# A nanobody against a Streptomyces tetracycline repressor domain

The surface this nanobody covers on its target, the C-terminal all-alpha domain of a Streptomyces tetracycline repressor, is mostly helical, with nonpolar stretches bordered by polar and charged side chains. All structures and binding outcomes here come from computation rather than experiment.

Target sequence: MLGPSALRGLELALTGLRGMGLRDPELIGVIVAVNSFVEGLARTQADAAEAVAQTGLSDEAFWDHQHPFLERAMLSGAYPMMAGMAEDTFSSEFDHFEFGLERLIAGFDALVRERETEREASRT

Starting nanobody: QVQLVESGGSLVQPGGSLRLSCAASGRTSGVLQIGWFRQAPGKEREFVAAISLILDIANYADSAKGRFTLSRDNTKNTVYLQMNSLKPDDTAVYYCAAAFSLIFLEDPEDYYYWGQGTQVTVSS

Computed backbone of the complex, before any changes:
């Protein structure tokens, strides 16, 4: 249920975004897209950290336990797309937060430019 | 996998000033807010203020408005809480915390990573 602090939080976020020149539903869309993305990844990382704390296994040790099973699965022919991927595809070195946020921001930047072009065209 | 370290807590006289620091390190991509909370003995953790790292605006609890100011130094990945006109009621352990949201959050349950805290004592 929304309370005063939740409404205040949303109002401030919208205030911070007001200069983008987007339509009102699109401003909500920016918040929804960014929040859904970062909260989803943050939850995934928190769940992984909880698993490490409960098992005592590092990420590397955890993958070592799974490696023989995964190798058999990949050789089975049942998962041809996965079997064809680079070996480091699932490594922790790839920063999914940075990748996804950069892609989202680039898309929103394109929309901002589209709205600016529309406004410039209407000033004839 | 975000580490937060607070510093700057000390003993000051009523009316005095302090500046607290929150240094963030590790995988900080996706951290969209840094918030400050405080906990006095026998009380629950209380929201003080938060700064949006994307929107570059701040949200302050009523008890902090007009006396406390958030700022940051992007080159040091550090957020500062400047506390002026300190009162004995400001005595508490102060914590910084990280959240993954554009919407401002005041509930401690919505912050994923926490520092160890720094003691602020206001007494003559």
């Amino acid at each position: 249920m929304l309370g005063p602090s939740a409404l205040r939080g949303l109002e401030l976020a919208l205030t911070g975004l007001r200069g983008m020149g987007l339509r009102d539903p699109e401003l909500i869309g920016v918040i929804v897209a960014v929040n859904s993305f970062v909260e989803g990844l943050a939850r995934t990382q928190a769940d992984a950290a909880e698993a490490v704390a409960q098992t005592g296994l590092s990420d590397e040790a955890f993958w070592d336990h799974q490696h023989p099973f995964l190798e058999r699965a990949m050789l089975s022919g049942a998962y041809p797309m996965m079997a064809g991927m680079a070996e480091d595809t699932f490594s922790s070195e790839f920063d999914h937060f940075e990748f996804g946020l950069e892609r989202l921001i680039a898309g929103f930047d394109a929309l901002v430019r589209e709205r600016e072009t529309e406004r410039e065209a209407s000033r004839t | 996998q975000v580490q937060l370290v607070e510093s700057g807590g000390s003993l000051v006289q009523p009316g005095g000033s302090l500046r607290l620091s929150c240094a963030a390190s590790g995988r900080t991509s996706g951290v969209l807010q840094i918030g400050w909370f405080r906990q006095a003995p026998g009380k629950e953790r209380e929201f003080v203020a938060a700064i949006s790292l994307i929107l570059d605006i701040a949200n302050y609890a009523d008890s902090a408005k007009g006396r406390f100011t958030l700022s940051r130094d992007n080159t040091k990945n550090t957020v500062y809480l400047q506390m002026n006109s300190l009162k004995p009621d400001d005595t508490a352990v102060y914590y910084c915390a990280a959240a993954f949201s554009l919407i401002f959050l005041e509930d401690p349950e919505d912050y994923y990573y926490w520092g160890q805290g720094t003691q602020v004592t206001v007494s003559s």

Residues are numbered sequentially along each chain, not by an antibody scheme. At the start, the binder's CDR3 runs across the target's Gly9, Ile31, Asn35, Val38 and Ala42. CDR2 covers target residues around Leu12 and Leu17, and CDR1 reaches target Ser92 and Asp95. Every mutation is in the binder, and each variant is built on and compared with the running best, initially the starting nanobody.

## 1. Ser29Leu, Leu55Asn, Tyr112Ile

With Ser29Leu, Leu55Asn and Tyr112Ile, computed binding goes down sharply. No reliable pose emerges, so only the old contacts offer clues. Leucine cannot make Ser29's hydrogen bond to target Asp95, asparagine is polar where Leu55 covers target Ala13, Gly16 and Leu17, and isoleucine lacks the reach of Tyr112 along target Ala42, Arg43 and Ala46. Any of these could contribute.

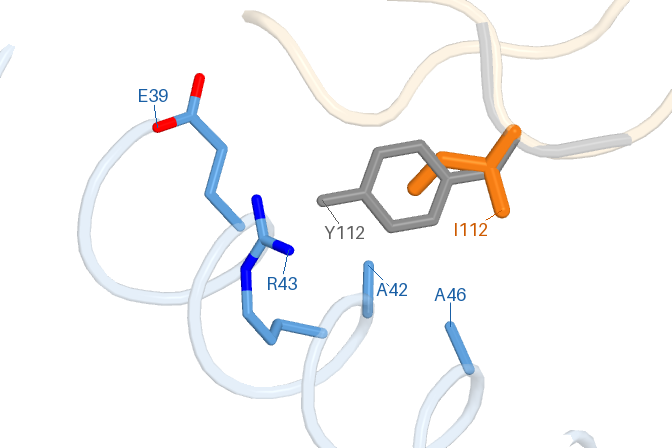
Tyr112Ile, laid onto the earlier pose, near target Ala42, Arg43 and Ala46, with the old side chain gray, the new one orange and target residues blue. In every panel, a dashed line is a polar contact in that particular model; a bond that most other predictions lack is treated as absent in the text.

## 2. Phe100Leu, Leu102Ser, Phe104Arg

Phe100Leu, Leu102Ser and Phe104Arg are predicted to diminish binding greatly, leaving the binder's placement uncertain. In the running best, Phe100 lies against target Val38, Ala42 and Phe97, Leu102 against target Ile31 and Val34, and Phe104 against target Gly9 and Leu12. Smaller, polar or charged replacements probably cover these nonpolar patches less well.

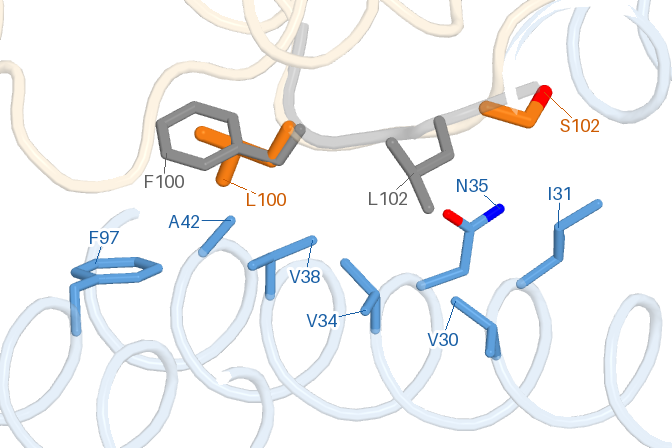
Phe100Leu and Leu102Ser, laid onto the earlier pose, near target Ile31, Val34, Val38 and Phe97.

## 3. Ser29Thr, Asn59Arg, Phe104Asp

Predicted affinity is far lower with Ser29Thr, Asn59Arg and Phe104Asp, and the complex cannot be modelled with confidence. Threonine retains a hydroxyl for target Asp95, but the other mutations put charges where Asn59 and Phe104 rest on target Leu12. Burying charge there is a plausible, though unisolated, cause.

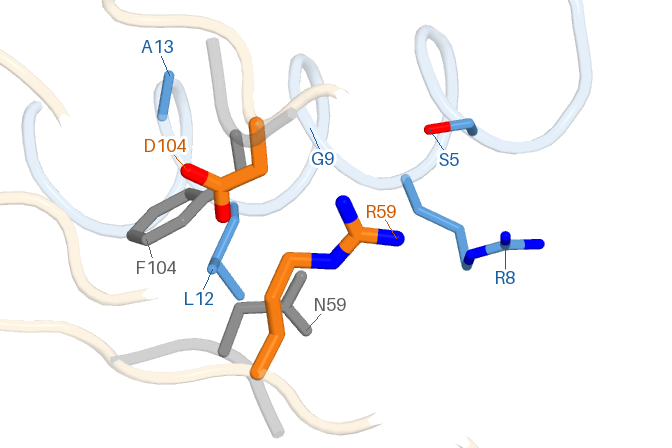
Phe104Asp and Asn59Arg beside target Arg8, Gly9 and Leu12.

## 4. Ile103Thr, Glu106Asp, Tyr112Ala

The combination of Ile103Thr, Glu106Asp and Tyr112Ala is computed to be unfavorable, with no dependable pose. Threonine offers less nonpolar surface than Ile103 to target Gly9, Leu10 and Ile31. Aspartate may be too short for Glu106's salt bridge to target Arg8, and alanine removes the ring near target Ala42.

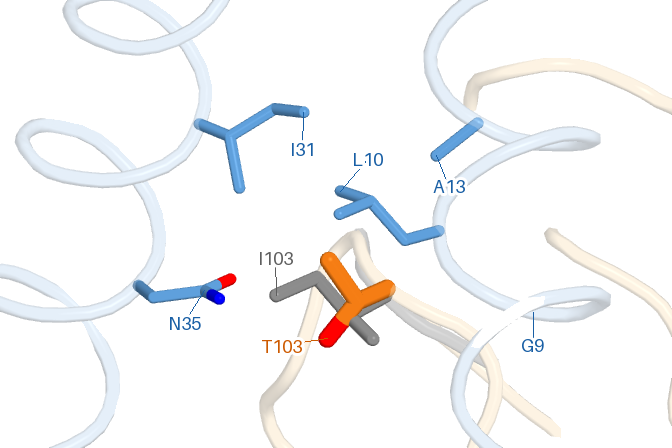
Ile103Thr near target Gly9, Leu10 and Ile31.

## 5. Leu102Phe, Ile103Leu, Glu106Val

Computed binding goes down with Leu102Phe, Ile103Leu and Glu106Val. Phe102 keeps the old contacts and extends to target Leu17, while Leu103 stays on target Leu10 and Ile31 but leaves Gly9. Val106 gives up the salt bridge to target Arg8 and only grazes Ser5. The backbone hydrogen bond between binder Phe104 and target Gly9 also disappears, suggesting that losses along this helix outweigh the extra packing.

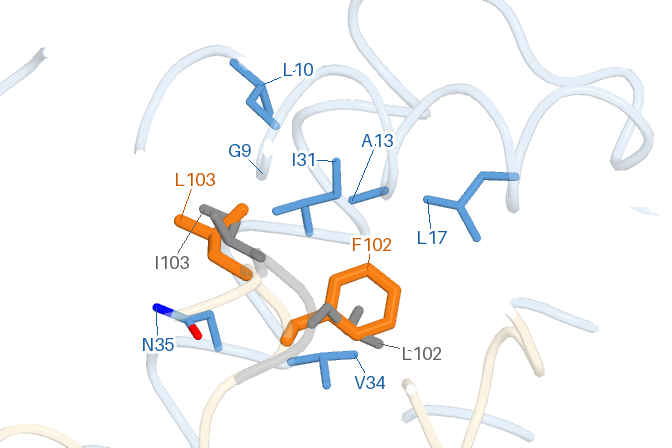
Leu102Phe and Ile103Leu among target Gly9, Leu10, Leu17, Ile31 and Val34.

## 6. Ser101Glu

Ser101Glu alone is predicted to diminish binding severely. Serine hydrogen-bonds to target Asn35, whereas the glutamate variant finds no convincing pose. The longer side chain may not fit, and its charge may be repelled by nearby target Glu39.

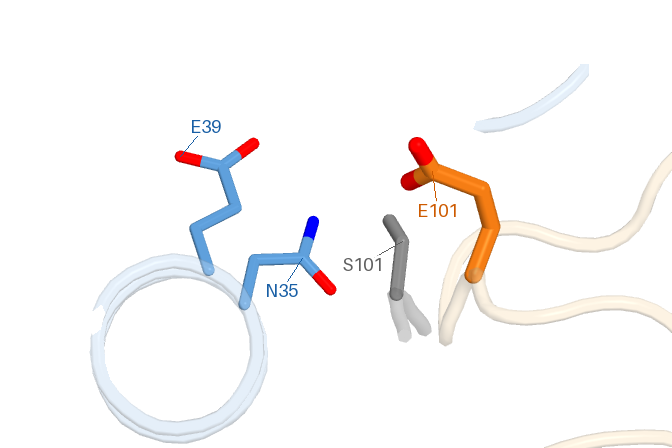
Ser101Glu beside target Asn35 and Glu39.

## 7. Leu102Ala

Predicted affinity is lower with Leu102Ala, and the binding geometry becomes unclear. Alanine could still make the backbone hydrogen bond to target Asn35, so the likelier cost is losing leucine's nonpolar cover over target Ile31 and Val34.

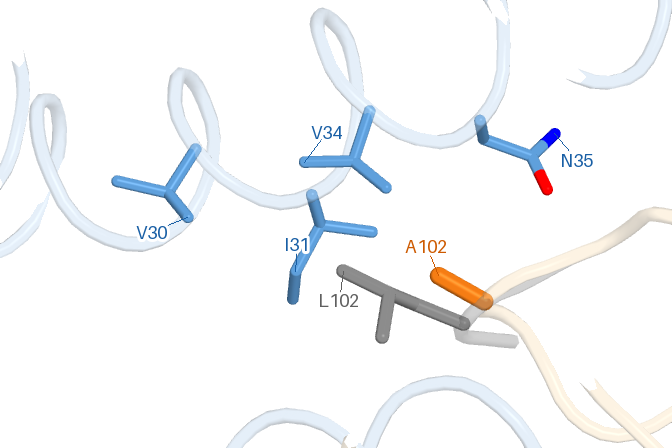
Leu102Ala facing target Ile31, Val34 and Asn35.

## 8. Phe100Tyr

Phe100Tyr is predicted to boost binding. Tyrosine sits against target Val38, Ala42 and Phe97 just as phenylalanine does. No new hydrogen bond appears for its hydroxyl, so the contacts leave the gain unexplained. This variant becomes the running best.

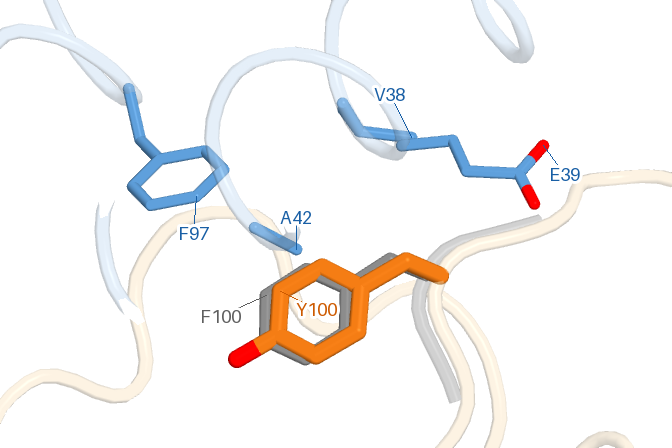
Phe100Tyr among target Val38, Glu39, Ala42 and Phe97.

## 9. Ile103Leu, Glu106Val, Tyr112Asp

Together, Ile103Leu, Glu106Val and Tyr112Asp are computed to be strongly unfavorable, and no trustworthy pose results. As in variant 5, the branching changes beside target Gly9 and the charge that pairs with target Arg8 is removed. Here a carboxylate also replaces the ring on target Ala42, probably a poor match for that methyl group.

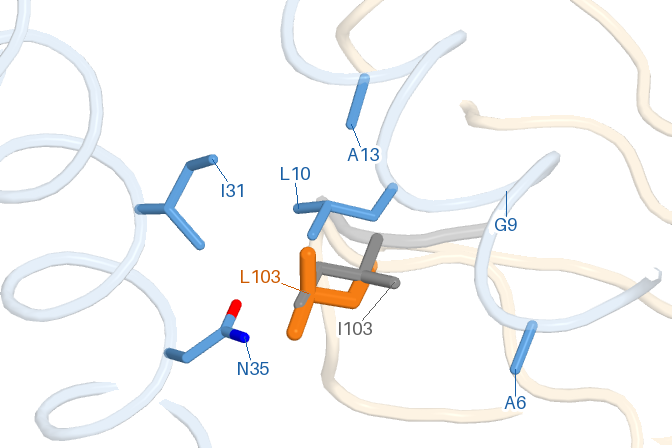
Ile103Leu near target Gly9, Leu10 and Ile31.

## 10. Ser101Thr

With Ser101Thr, computed binding goes down. The hydrogen bond to target Asn35 survives, and binder Ile57 even gains contact with target Leu12, so the contacts do not account for the drop. Threonine's extra methyl group may crowd a tight site.

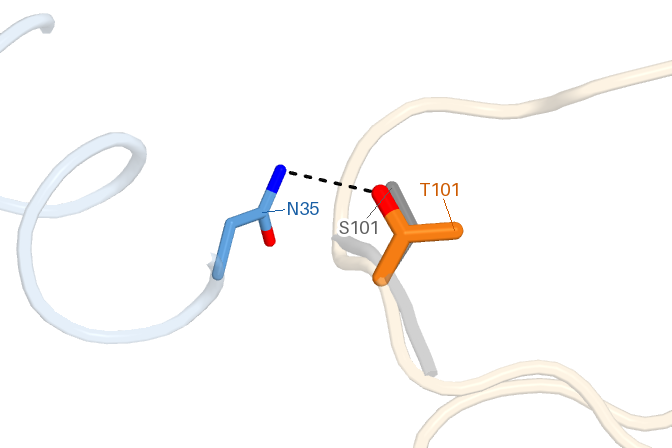
Ser101Thr next to target Asn35.

## 11. Tyr100Val

Tyr100Val makes predicted affinity much lower, and the model no longer settles on a pose. Valine is nonpolar but probably too short to span target Val38, Ala42 and Phe97 as either aromatic ring does.

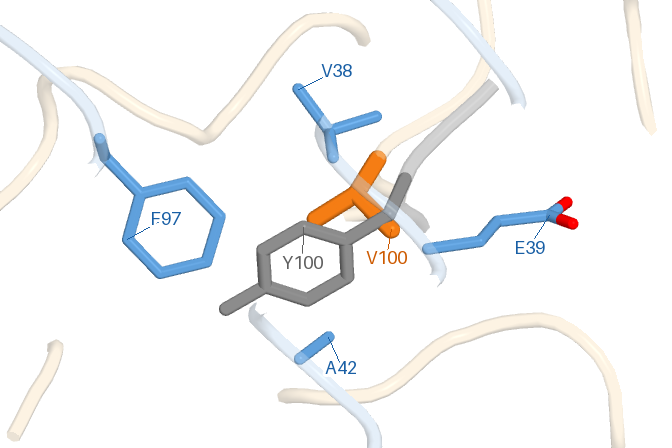
Tyr100Val facing target Val38, Ala42 and Phe97.

## 12. Ser101Ala, Asp107Glu, Pro108Glu

Ser101Ala, Asp107Glu and Pro108Glu leave computed binding essentially unchanged. Binder positions 107 and 108 make no lasting target contact before or after. Ala101 loses serine's hydrogen bond and just brushes target Asn35 and Val38. Meanwhile, binder Ile103 leaves target Leu10, packs against Asn35 and hydrogen-bonds to it through the backbone, which may compensate. The mutations are not carried forward.

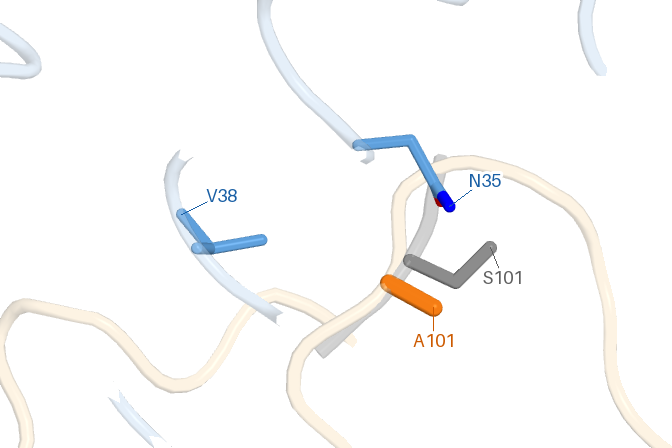
Ser101Ala beside target Asn35 and Val38.

## 13. Leu55Phe, Leu102Val, Tyr112His

Computed binding goes down steeply with Leu55Phe, Leu102Val and Tyr112His, and no pose is well supported. Phenylalanine may be too bulky where Leu55 meets target Ala13, Gly16 and Leu17. Valine shortens the reach toward target Ile31 and Val34, and histidine brings a more polar ring to target Ala42. Their separate effects are unknown.

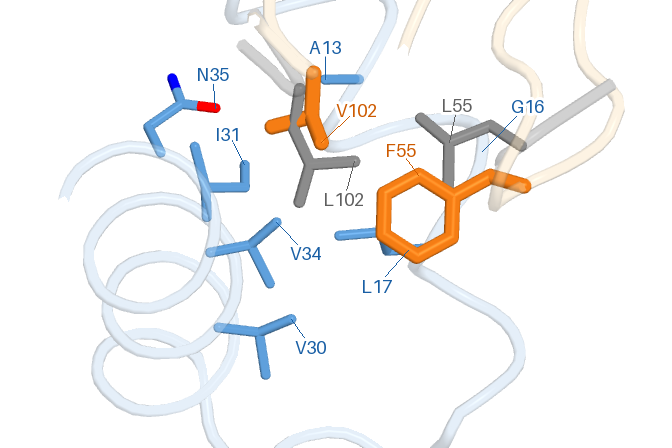
Leu102Val and Leu55Phe near target Ala13, Gly16, Leu17, Ile31 and Val34.

## 14. Ala58Met, Ser101Ala, Phe104Met

Predicted affinity is higher with Ala58Met, Ser101Ala and Phe104Met. Met104 preserves the packing on target Gly9 and Leu12 and the backbone hydrogen bond to Gly9. Met58 lightly touches target Leu12, which Ala58 does not steadily reach, and binder Ile57 gains contact with target Leu12 and Gly16.

As in variant 12, Ala101 gives up its hydrogen bond while binder Ile103 leaves target Leu10 and gains a backbone bond to Asn35. Fuller nonpolar cover around target Leu12 may explain the gain, but no mutation is isolated. All three enter the running best.

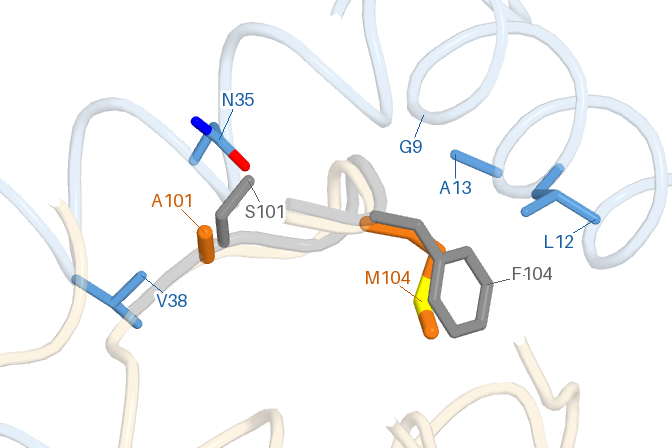
Phe104Met and Ser101Ala near target Gly9, Leu12, Asn35 and Val38.

## 15. Arg27Tyr, Ile57Val, Tyr112Met

Arg27Tyr, Ile57Val and Tyr112Met are computed to be favorable. Arg27 hydrogen-bonds to the backbone of target Ser92 and Phe94, whereas Tyr27 bonds to target Asp95 and packs against Asp95 and Phe97. Binder Ser29 also gains contact with target Phe97.

Val57 only skims target Leu12, Thr15 and Gly16, and Met112 keeps target Ala42 but loses Ala46. Since those contacts thin out, the new CDR1 packing is the likeliest source of the gain, though it is not tested alone. This variant becomes the running best.

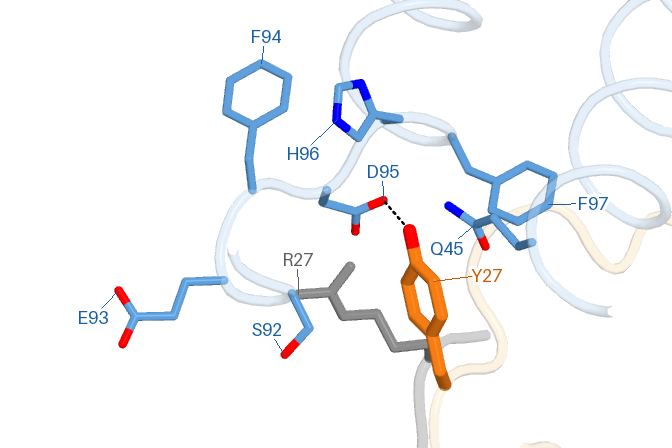
Arg27Tyr beside target Ser92, Phe94, Asp95 and Phe97.

## 16. Tyr27Arg, Ala101Ser, Met112Asp

Tyr27Arg, Ala101Ser and Met112Asp are predicted to diminish binding substantially. Arg27 returns to the backbone of target Ser92, and both it and binder Ser29 lack contact with target Phe97. Ser101 regains its hydrogen bond to target Asn35, but binder Ile103 loses its own bond and packing there. Asp112 comes away from target Ala42. The drop probably reflects several of these losses.

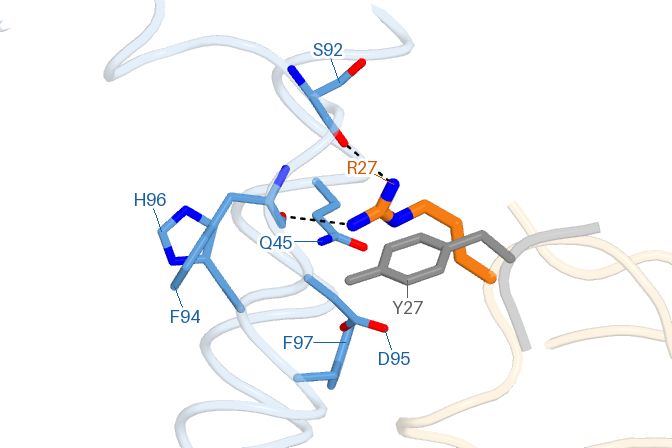
Tyr27Arg near target Ser92, Asp95 and Phe97.

## 17. Ala101Val

With Ala101Val, predicted affinity is far lower and the pose is unresolved. Alanine sits lightly against target Asn35 and Val38, and valine adds a branch there. Together with the threonine and glutamate results, this suggests room for only a very small side chain.

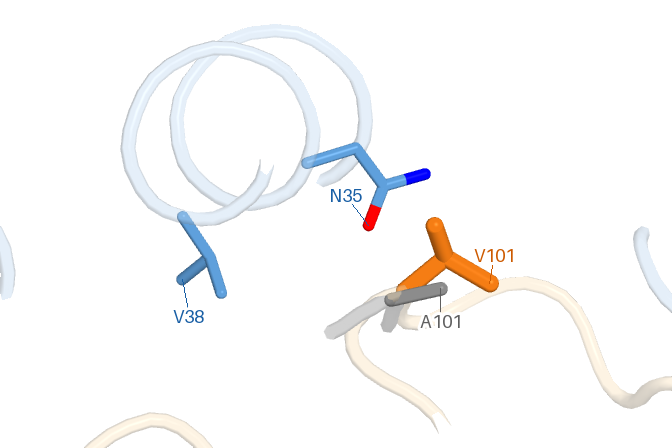
Ala101Val beside target Asn35 and Val38.

## The overall best design

Variant 15 is the overall best, carrying Arg27Tyr, Ile57Val, Ala58Met, Phe100Tyr, Ser101Ala, Phe104Met and Tyr112Met. Its predicted affinity is much higher than the starting nanobody's, and its interface is modelled with moderate confidence.

Final sequence: QVQLVESGGSLVQPGGSLRLSCAASGYTSGVLQIGWFRQAPGKEREFVAAISLILDVMNYADSAKGRFTLSRDNTKNTVYLQMNSLKPDDTAVYYCAAAYALIMLEDPEDYMYWGQGTQVTVSS

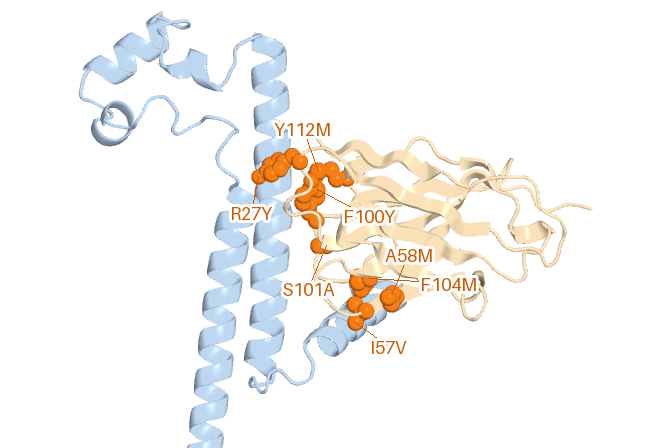
The final complex, with the target pale blue, the binder pale orange and side chains that differ from the start as orange spheres.

## What this target wants from a binder

The predictions favor a largely nonpolar CDR3, anchored by backbone hydrogen bonds to target Gly9 and Asn35. Single mutations give the clearest evidence. Binder position 100 prefers an aromatic ring over target Val38, Ala42 and Phe97, with tyrosine ahead of phenylalanine. Position 101 suits alanine or serine, and position 102 does better with leucine than alanine against target Ile31 and Val34.

Other preferences rest on combined mutations and are less certain. The models favor Ile103 against target Gly9 and Ile31, methionine or phenylalanine at 104 against target Leu12, and Glu106 paired with target Arg8. They also favor Leu55 over target Ala13 to Leu17, Tyr27 and Ser29 at target Asp95 and Phe97, and methionine or tyrosine at 112 against target Ala42.

The predictions argue against anything larger than serine at binder position 101, against shrinking 100 or 102, and, more tentatively, against removing the charge at 106 or placing charges beside target Leu12 and Ala42.